User: The target is a DUF669 domain-containing protein, with this sequence: MTEERAFSWDDEFTEVEDSFQIVPPGDYDFTIVDFERAHFDGSDKMPPCPMAKLTYEVQTPDGTKGRIRQNLFLHSKSEWQLTNFACAVGMMQRGDGHFRIAWNQLIGATGRMQVSVRKYNGKDYNDVKRFYDKTAAPKLHSRRVSRRSVLLTHRGRSK

The starting minibinder is: DEADRKRYKQLYLKYKNEYLKKTGKKLKPKDKEMFQQIYEAFAINYQKRKDANLDLSEKTMKKLFEQLLFYYQVKQDNPQ

Computed backbone of the complex, before any changes:
């Protein structure tokens, strides 16, 4: 439950903003290091809904660790993103028809994503531009290496 | 490939134009960036669906466009 309140001296404080350094744009292997069940209060475009607050950790090229936050709306309007997320962390293989997310198993889950930078109110933020599907067990035809000759990834193509 | 790019571009432009006509035609500078992001996501998700041999009908692709529009409109007003 999100509630505006003052803190007391005995409160345990949580890290609110854990990445002030911008991770350079690019592709990264990530690990989920935090997950919080939250609530989206709504907007003029969308009614209130549950929201997953995720924190990803990546290794930056200079050897430091970066953290990237993302909110996932648990709503039918965000089904495309939930599907891509589930495929990225291995909780779904695209084409299965339906899936569930094992929320209690998210911390420690890994995947691969493209990170970008966007401006909001004059400040730079990292964003998740896209997820990559977790690689299925490899088949020896290297079709995924070349998008033209190999991107025929369906079983029907690999006869 | 070229046919895929032509098709998702045509669908994207059709749905974008339908939206702009319905809501008026005053695009802010930030809306231009938002629509570029929607186009890129539309293309990516089209290709993911095609690679998985999933439905690419106009009904399905219009639903995807609307979901992407919703997402990026919310992102436009939020830092996260």
């Amino acid at each position: 439950m999100t509630e505006e309140r003052a803190f007391s001296w005995d409160d345990e404080f949580t890290e609110v903003e854990d990445s002030f350094q911008i991770v350079p744009p690019g592709d990264y292997d990530f690990t989920i290091v935090d997950f919080e069940r939250a609530h989206f209060d709504g907007s003029d475009k969308m009614p209130p809904c549950p929201m997953a607050k995720l924190t990803y950790e990546v290794q930056t090229p200079d050897g430091t660790k970066g953290r990237i936050r993302q909110n996932l709306f648990l709503h039918s309007k965000s089904e495309w993103q939930l599907t891509n997320f589930a495929c990225a962390v291995g909780m779904m293989q695209r084409g299965d028809g339906h899936f569930r997310i094992a929320w209690n198993q998210l911390i420690g889950a890994t995947g691969r994503m493209q990170v970008s930078v966007r401006k909001y109110n004059g400040k730079d933020y990292n964003d998740v531009k896209r997820f990559y599907d977790k690689t299925a067990a490899p088949k020896l035809h290297s079709r995924r290496v070349s998008r033209r000759s190999v991107l025929l990834t369906h079983r029907g193509r690999s006869k | 490939d070229e046919a895929d790019r032509k098709r998702y571009k045509q669908l994207y432009l059709k749905y974008k134009n339908e939206y702009l006509k319905k809501t008026g035609k005053k695009l802010k500078p930030k809306d231009k960036e938002m629509f570029q992001q929607i186009y890129e996501a539309f293309a990516i998700n089209y290709q993911k669906r095609k690679d998985a041999n999933l439905d690419l009908s106009e009904k399905t692709m219009k639903k995807l466009f609307e979901q992407l529009l919703f997402y990026y409109q919310v992102k436009q007003d939020n830092p996260q």

Expert: All structures and binding effects discussed here are computed predictions, not measurements.

User: After the binder mutation Gln67Tyr, does predicted binding go down?

Expert: Yes, it goes down, so the starting design remains the parent, the design that each new variant builds on. In helix 3, Gln67 hydrogen-bonds to the backbone of target Ser76 and rests against target Lys77 and Trp80. Tyrosine keeps only the Lys77 contact. The binder also shifts, perhaps to accommodate the ring: its Leu64 leaves target Trp80, and its Asp77 nears the similarly charged target Asp44.

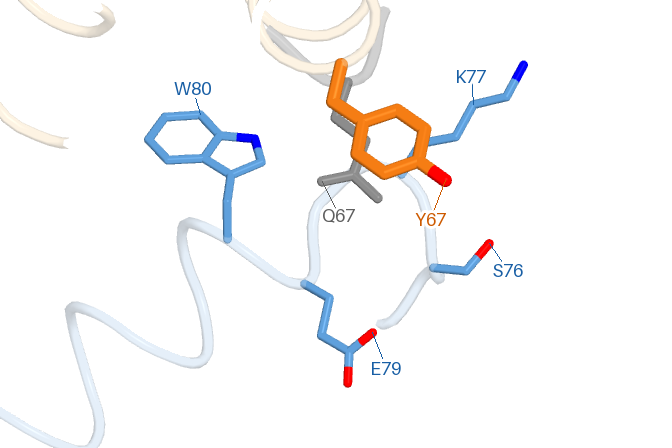
Gln67Tyr, with the old side chain in gray, the new one in orange, and target Ser76, Lys77 and Trp80 in blue. Each close-up shows one of several predicted models, with close polar atoms joined by dashes; a bond that most other predictions lack is treated as absent in the text.

User: Do Ile44Tyr and Asn78Ile together leave affinity intact?

Expert: Predicted affinity actually increases, and this variant becomes the parent. In helix 2, Tyr44 keeps isoleucine's contact with target Arg130 and adds a hydrogen bond to the backbone of target Phe131. In the binder's tail, Ile78 retains a backbone hydrogen bond to target Arg118 and adds nonpolar contact with target Phe73.

As the pose adjusts, binder Asp77 forms a salt bridge with target Lys45. Binder Lys48 gives up its own bond to Phe131 but escapes the positive charges of target Arg94 and Arg130. Either mutation could be responsible for the gain.

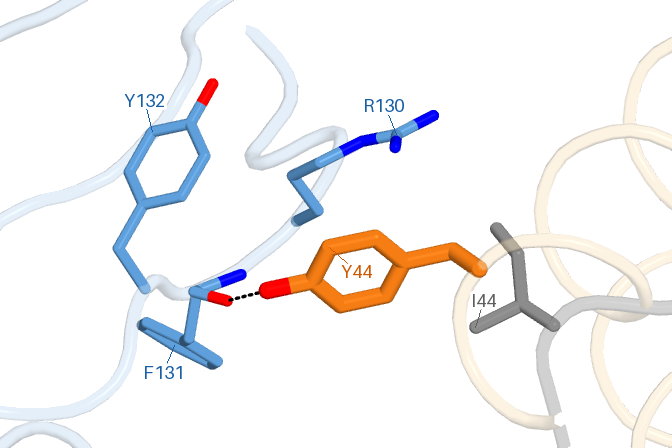
Ile44Tyr beside target Arg130, Phe131 and Tyr132.

User: If Lys50Ser goes into the binder, is the complex more or less stable?

Expert: About equally stable in the prediction, so the parent stays. The pose moves, but neither side chain at this helix 2 position makes lasting contact with the target.

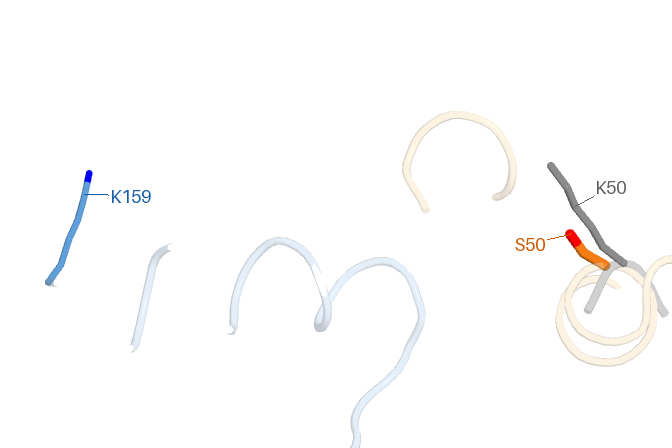
Lys50Ser, shown with target Lys159.

User: If we introduce Asn45Ser, Pro79Gln and Gln80Phe, should we expect improvement?

Expert: No, expect a large decline, and none is kept. In helix 2, Asn45 hydrogen-bonds to target Asn84, which serine may be too short to reach. In the tail, Gln79 still lies against target Tyr120 and Tyr125 and gains a hydrogen bond to the latter, but loses proline's backbone bond to target Arg118. Binder residue 80 only grazes the target in either form. The lost bonds are plausible causes, though their effects cannot be separated.

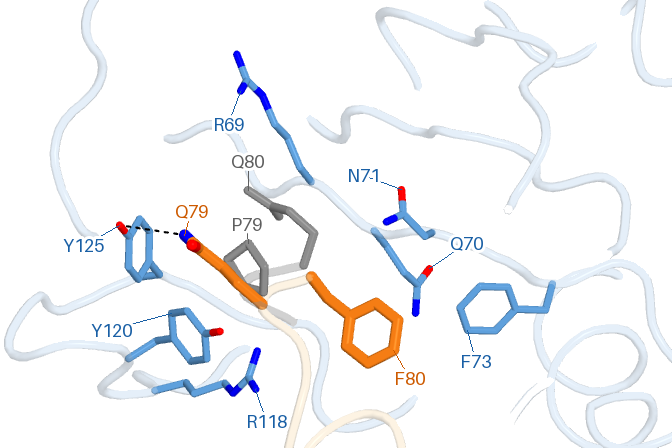
Pro79Gln and Gln80Phe near target Asn71, Arg118, Tyr120 and Tyr125.

User: Is the variant with Tyr71Asp and Val74Ile better than the parent, worse, or the same?

Expert: Far worse in predicted binding, so it is set aside. In helix 3, Tyr71 lies against target Trp80 and Gln81 and hydrogen-bonds to Gln81. Aspartate leaves Gln81 and bonds to target Ser78 and Trp80 instead. One turn along, Ile74 keeps valine's contacts with target Met46 and Phe73 but loses target Lys45. Replacing a broad ring with a small charged group beside a tryptophan may be the main cost, although Val74Ile could contribute.

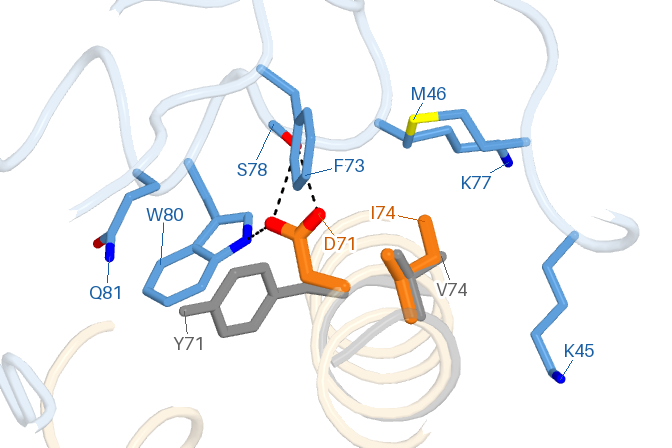
Tyr71Asp and Val74Ile among target Met46, Phe73, Ser78, Trp80 and Gln81.

User: After Tyr44Gln and Ile78Asn, does binding go down?

Expert: Yes, predicted binding falls sharply, and the parent stands. Binder Gln44 still touches target Arg130 but lacks the bond to target Phe131. Binder Asn78 keeps the backbone bond to target Arg118 but loses target Phe73, and binder Lys48 returns to Phe131, close to the positive target Arg94. This undoes much of what Ile44Tyr and Asn78Ile bring, supporting that pair without showing which matters more.

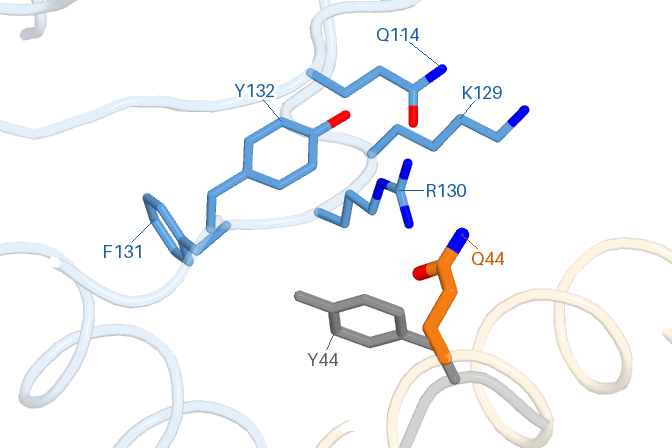
Tyr44Gln beside target Lys129, Arg130 and Phe131.

User: Do Arg49Tyr, Leu56His and Gln76Asp leave affinity intact?

Expert: No, computed affinity drops steeply, and all three are discarded. Position 49 in helix 2 and position 56 in the following loop have no stable target contact before or after, while position 76 in helix 3 only brushes target Tyr120. Yet hydrogen bonds vanish elsewhere: from binder Tyr71 to target Gln81, and from the backbones of binder Asp77 and Ile78 to target Tyr120 and Arg118. The effect appears indirect, possibly through the binder's own shape.

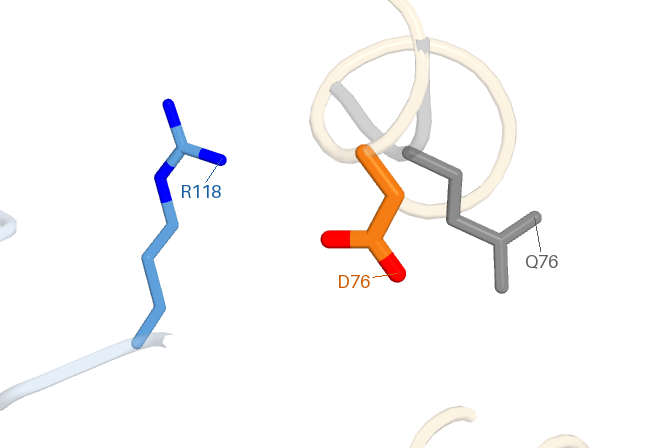
Gln76Asp, shown with target Arg118.

User: With Gln67Asp, would the complex be more or less stable?

Expert: More stable, as modelled, and this becomes the parent. Like tyrosine at this binder position, aspartate keeps contact with target Lys77 and loses target Ser76 and Trp80, so those losses cannot by themselves explain either outcome. A small negative side chain may suit the neighboring lysine better, although no salt bridge is predicted.

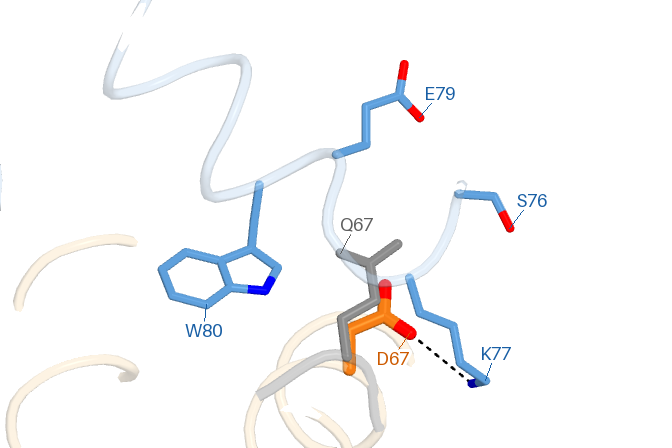
Gln67Asp beside target Ser76, Lys77 and Trp80.

User: Should we expect Asn53Gly to improve the binder?

Expert: No, expect no meaningful change, and Asn53 stays. This loop position makes no persistent contact with the target, with or without a side chain.

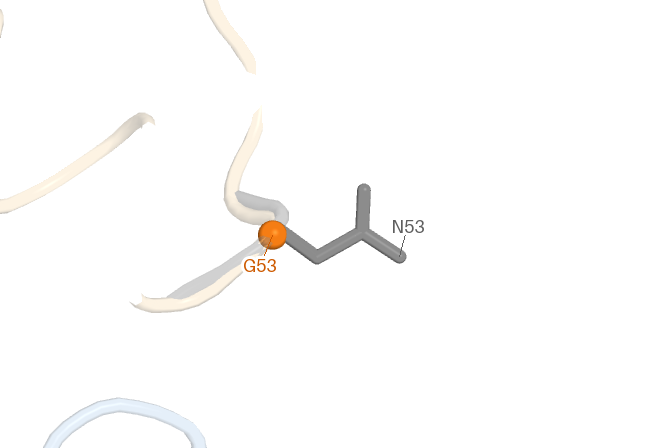
Asn53Gly, with no target residue close enough to draw.

User: Is the Lys75Arg variant better, worse, or the same for binding?

Expert: About the same by prediction, so the parent keeps Lys75 in helix 3. Both residues form a salt bridge with target Asp127, lie against target Arg118 despite its like charge, and bond to it through their backbone. Either long, positive side chain seems to serve.

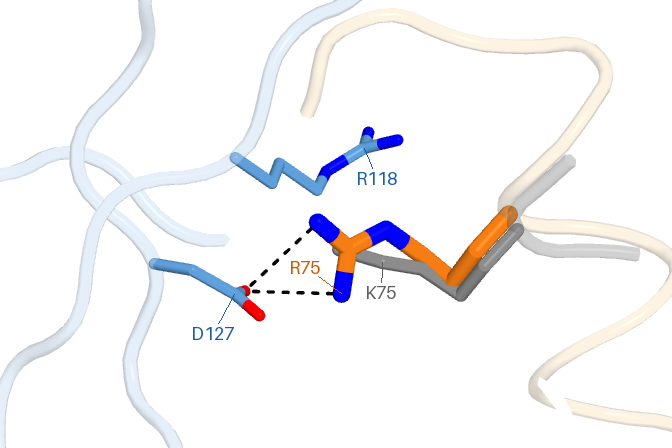
Lys75Arg with target Arg118 and Asp127.

User: Does binding go down after Ile78Val?

Expert: No, it is predicted to stay level, and the parent is unchanged. The smaller valine loses contact with target Phe73 but preserves the backbone bond to target Arg118. That suggests the Phe73 contact from this tail position contributes little.

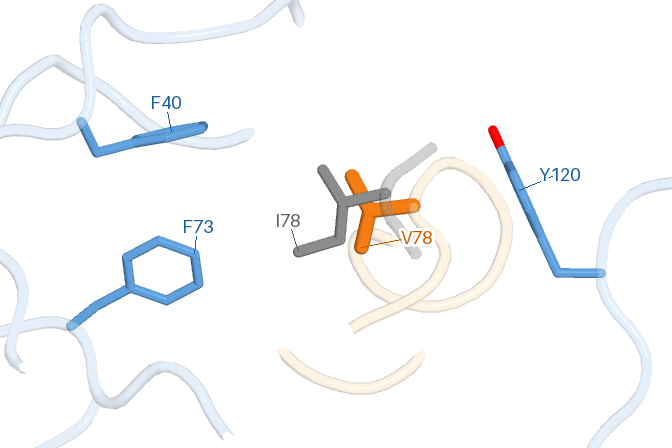
Ile78Val near target Phe40, Phe73 and Tyr120.

User: Is affinity intact with Leu68Gln and Asp77Tyr?

Expert: No, modelled affinity drops, so neither helix 3 mutation is kept. Gln68 still touches target Trp80, but offers the ring a polar amide in place of leucine's hydrocarbon. Tyr77 retains the backbone bond to target Tyr120 and forfeits the salt bridge with target Lys45. Binder Tyr71 also loses target Gln81, and binder Lys48 its salt bridge with target Asp133. Any of these changes could contribute.

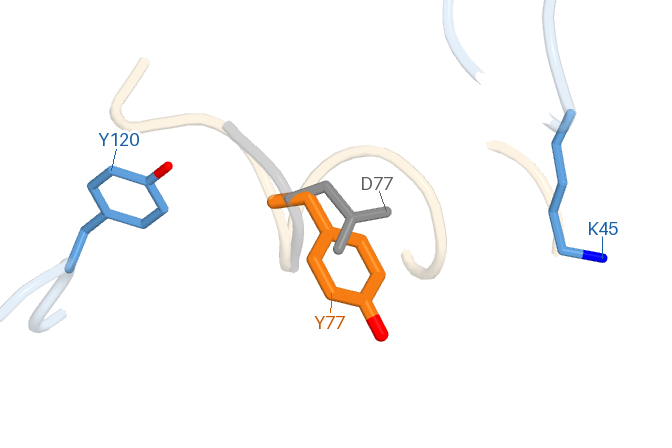
Asp77Tyr with target Lys45 and Tyr120.

User: Would Tyr44Lys, Lys75Arg and Gln80Trp make the complex more or less stable?

Expert: Less stable, according to the prediction, so the parent stays. Binder Lys44 loses tyrosine's bond to target Phe131 and puts a positive charge beside target Arg130. Binder Arg75 preserves lysine's contacts, while binder Trp80 settles against target Met51 and Asn71, where glutamine only skims the surface. Since Lys75Arg alone is neutral, Tyr44Lys is a likely cause, though Gln80Trp cannot be excluded.

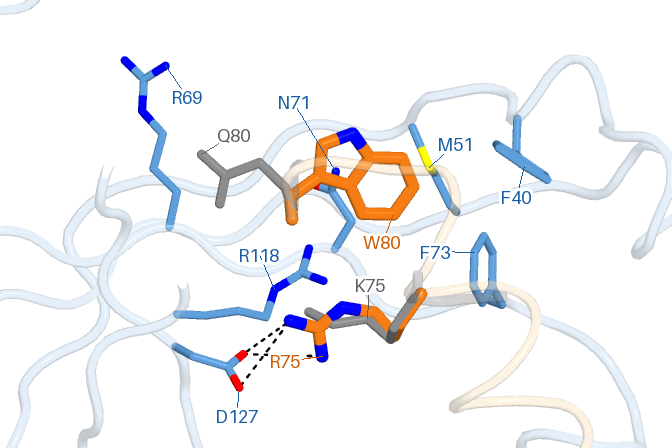
Lys75Arg and Gln80Trp near target Met51, Asn71, Arg118 and Asp127.

User: If we introduce Asn45Asp, Phe70Trp and Tyr72His, should the binder improve?

Expert: No, expect little change, and none is carried forward. Binder Asp45 preserves the hydrogen bond to target Asn84. In helix 3, Trp70 touches target Met46 and Lys77 as phenylalanine does, and trades packing against target Lys45 for a bond to its backbone. Binder His72 loses only a glancing contact with target Lys129. The main interactions survive, which fits the outcome.

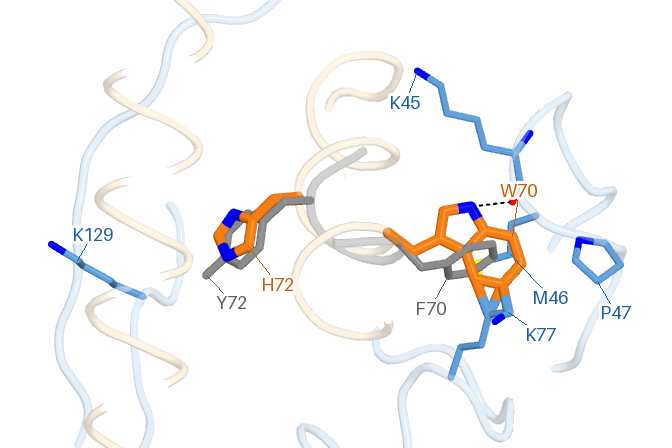
Phe70Trp and Tyr72His with target Lys45, Met46, Lys77 and Lys129.

User: Is the variant with Lys48Leu, Phe70Thr and Ile78Phe better than the parent, worse, or the same?

Expert: Better in predicted binding, and it becomes the parent. In helix 2, Leu48 gives up the salt bridge with target Asp133 but still lies against target Arg94, now without a positive charge. Binder Thr70 keeps target Lys45 while losing target Met46 and Lys77. Binder Phe78 holds the backbone bond to target Arg118 and switches from target Phe73 to Phe40. Aromatic packing and a neutral neighbor for Arg94 may outweigh the losses, but no single mutation can be credited.

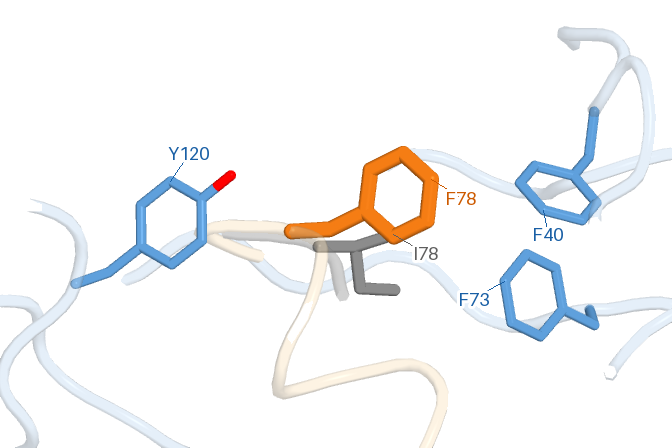
Ile78Phe near target Phe40, Phe73 and Tyr120.

User: After Pro79Phe, does binding go down?

Expert: No, computed binding stays level, and Pro79 is retained. Phenylalanine keeps the backbone bond to target Arg118 but leaves target Tyr120 and Tyr125 for target Phe40, Met51, Asn71 and Phe73. Meanwhile, binder Asp77 and Phe78 lose their backbone bonds to the target, so gains and losses may cancel.

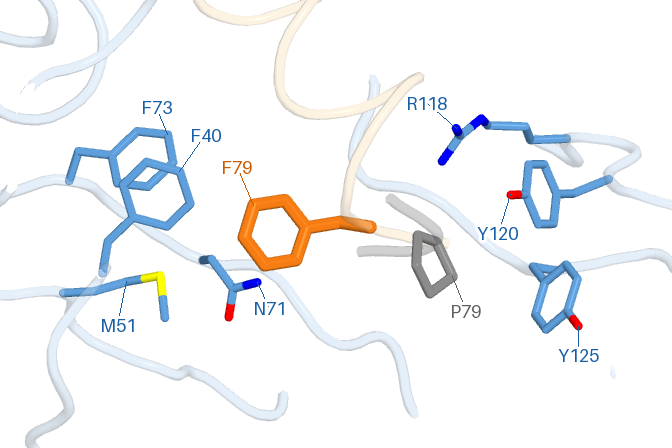
Pro79Phe among target Phe40, Met51, Phe73, Tyr120 and Tyr125.

User: Which design comes out best overall?

Expert: The one carrying Ile44Tyr, Lys48Leu, Gln67Asp, Phe70Thr and Asn78Phe, the last by way of isoleucine. It is predicted to bind far better than the start, with a confidently modelled interface.

Its sequence is: DEADRKRYKQLYLKYKNEYLKKTGKKLKPKDKEMFQQIYEAFAYNYQLRKDANLDLSEKTMKKLFEDLLTYYQVKQDFPQ

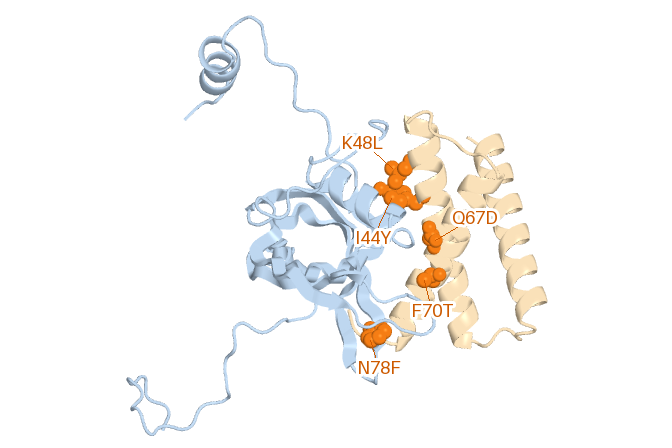
The final complex, with the target in pale blue, the binder in pale orange, and side chains that differ from the start as orange spheres.

User: What does this target want from a binder?

Expert: On binder helix 2, the predictions favor tyrosine at 44, reaching the backbone of target Phe131, and a hydrogen-bonding asparagine or aspartate at 45 for target Asn84. In the best design, nonpolar Leu48, Ala52 and Leu54 meet target Arg94, while binder Glu40 pairs with target Lys129.

On helix 3, they favor Leu64, Leu68 and Tyr71 around target Trp80, a small acidic residue at 67 beside target Lys77, and lysine or arginine at 75 for target Asp127. The favored tail bonds through its backbone to target Arg118 and offers nonpolar side chains at 78 and 79 to the target's aromatic rings. Binder positions 50, 53 and 70 appear tolerant.

The predictions argue against tyrosine at binder position 67. With less certainty, because these mutations come in groups, they also disfavor lysine or glutamine at 44, serine at 45, glutamine at 68 or 79, aspartate at 71 and tyrosine at 77. Even residues with little target contact need care, since changing 49, 56 and 76 together greatly weakens predicted binding.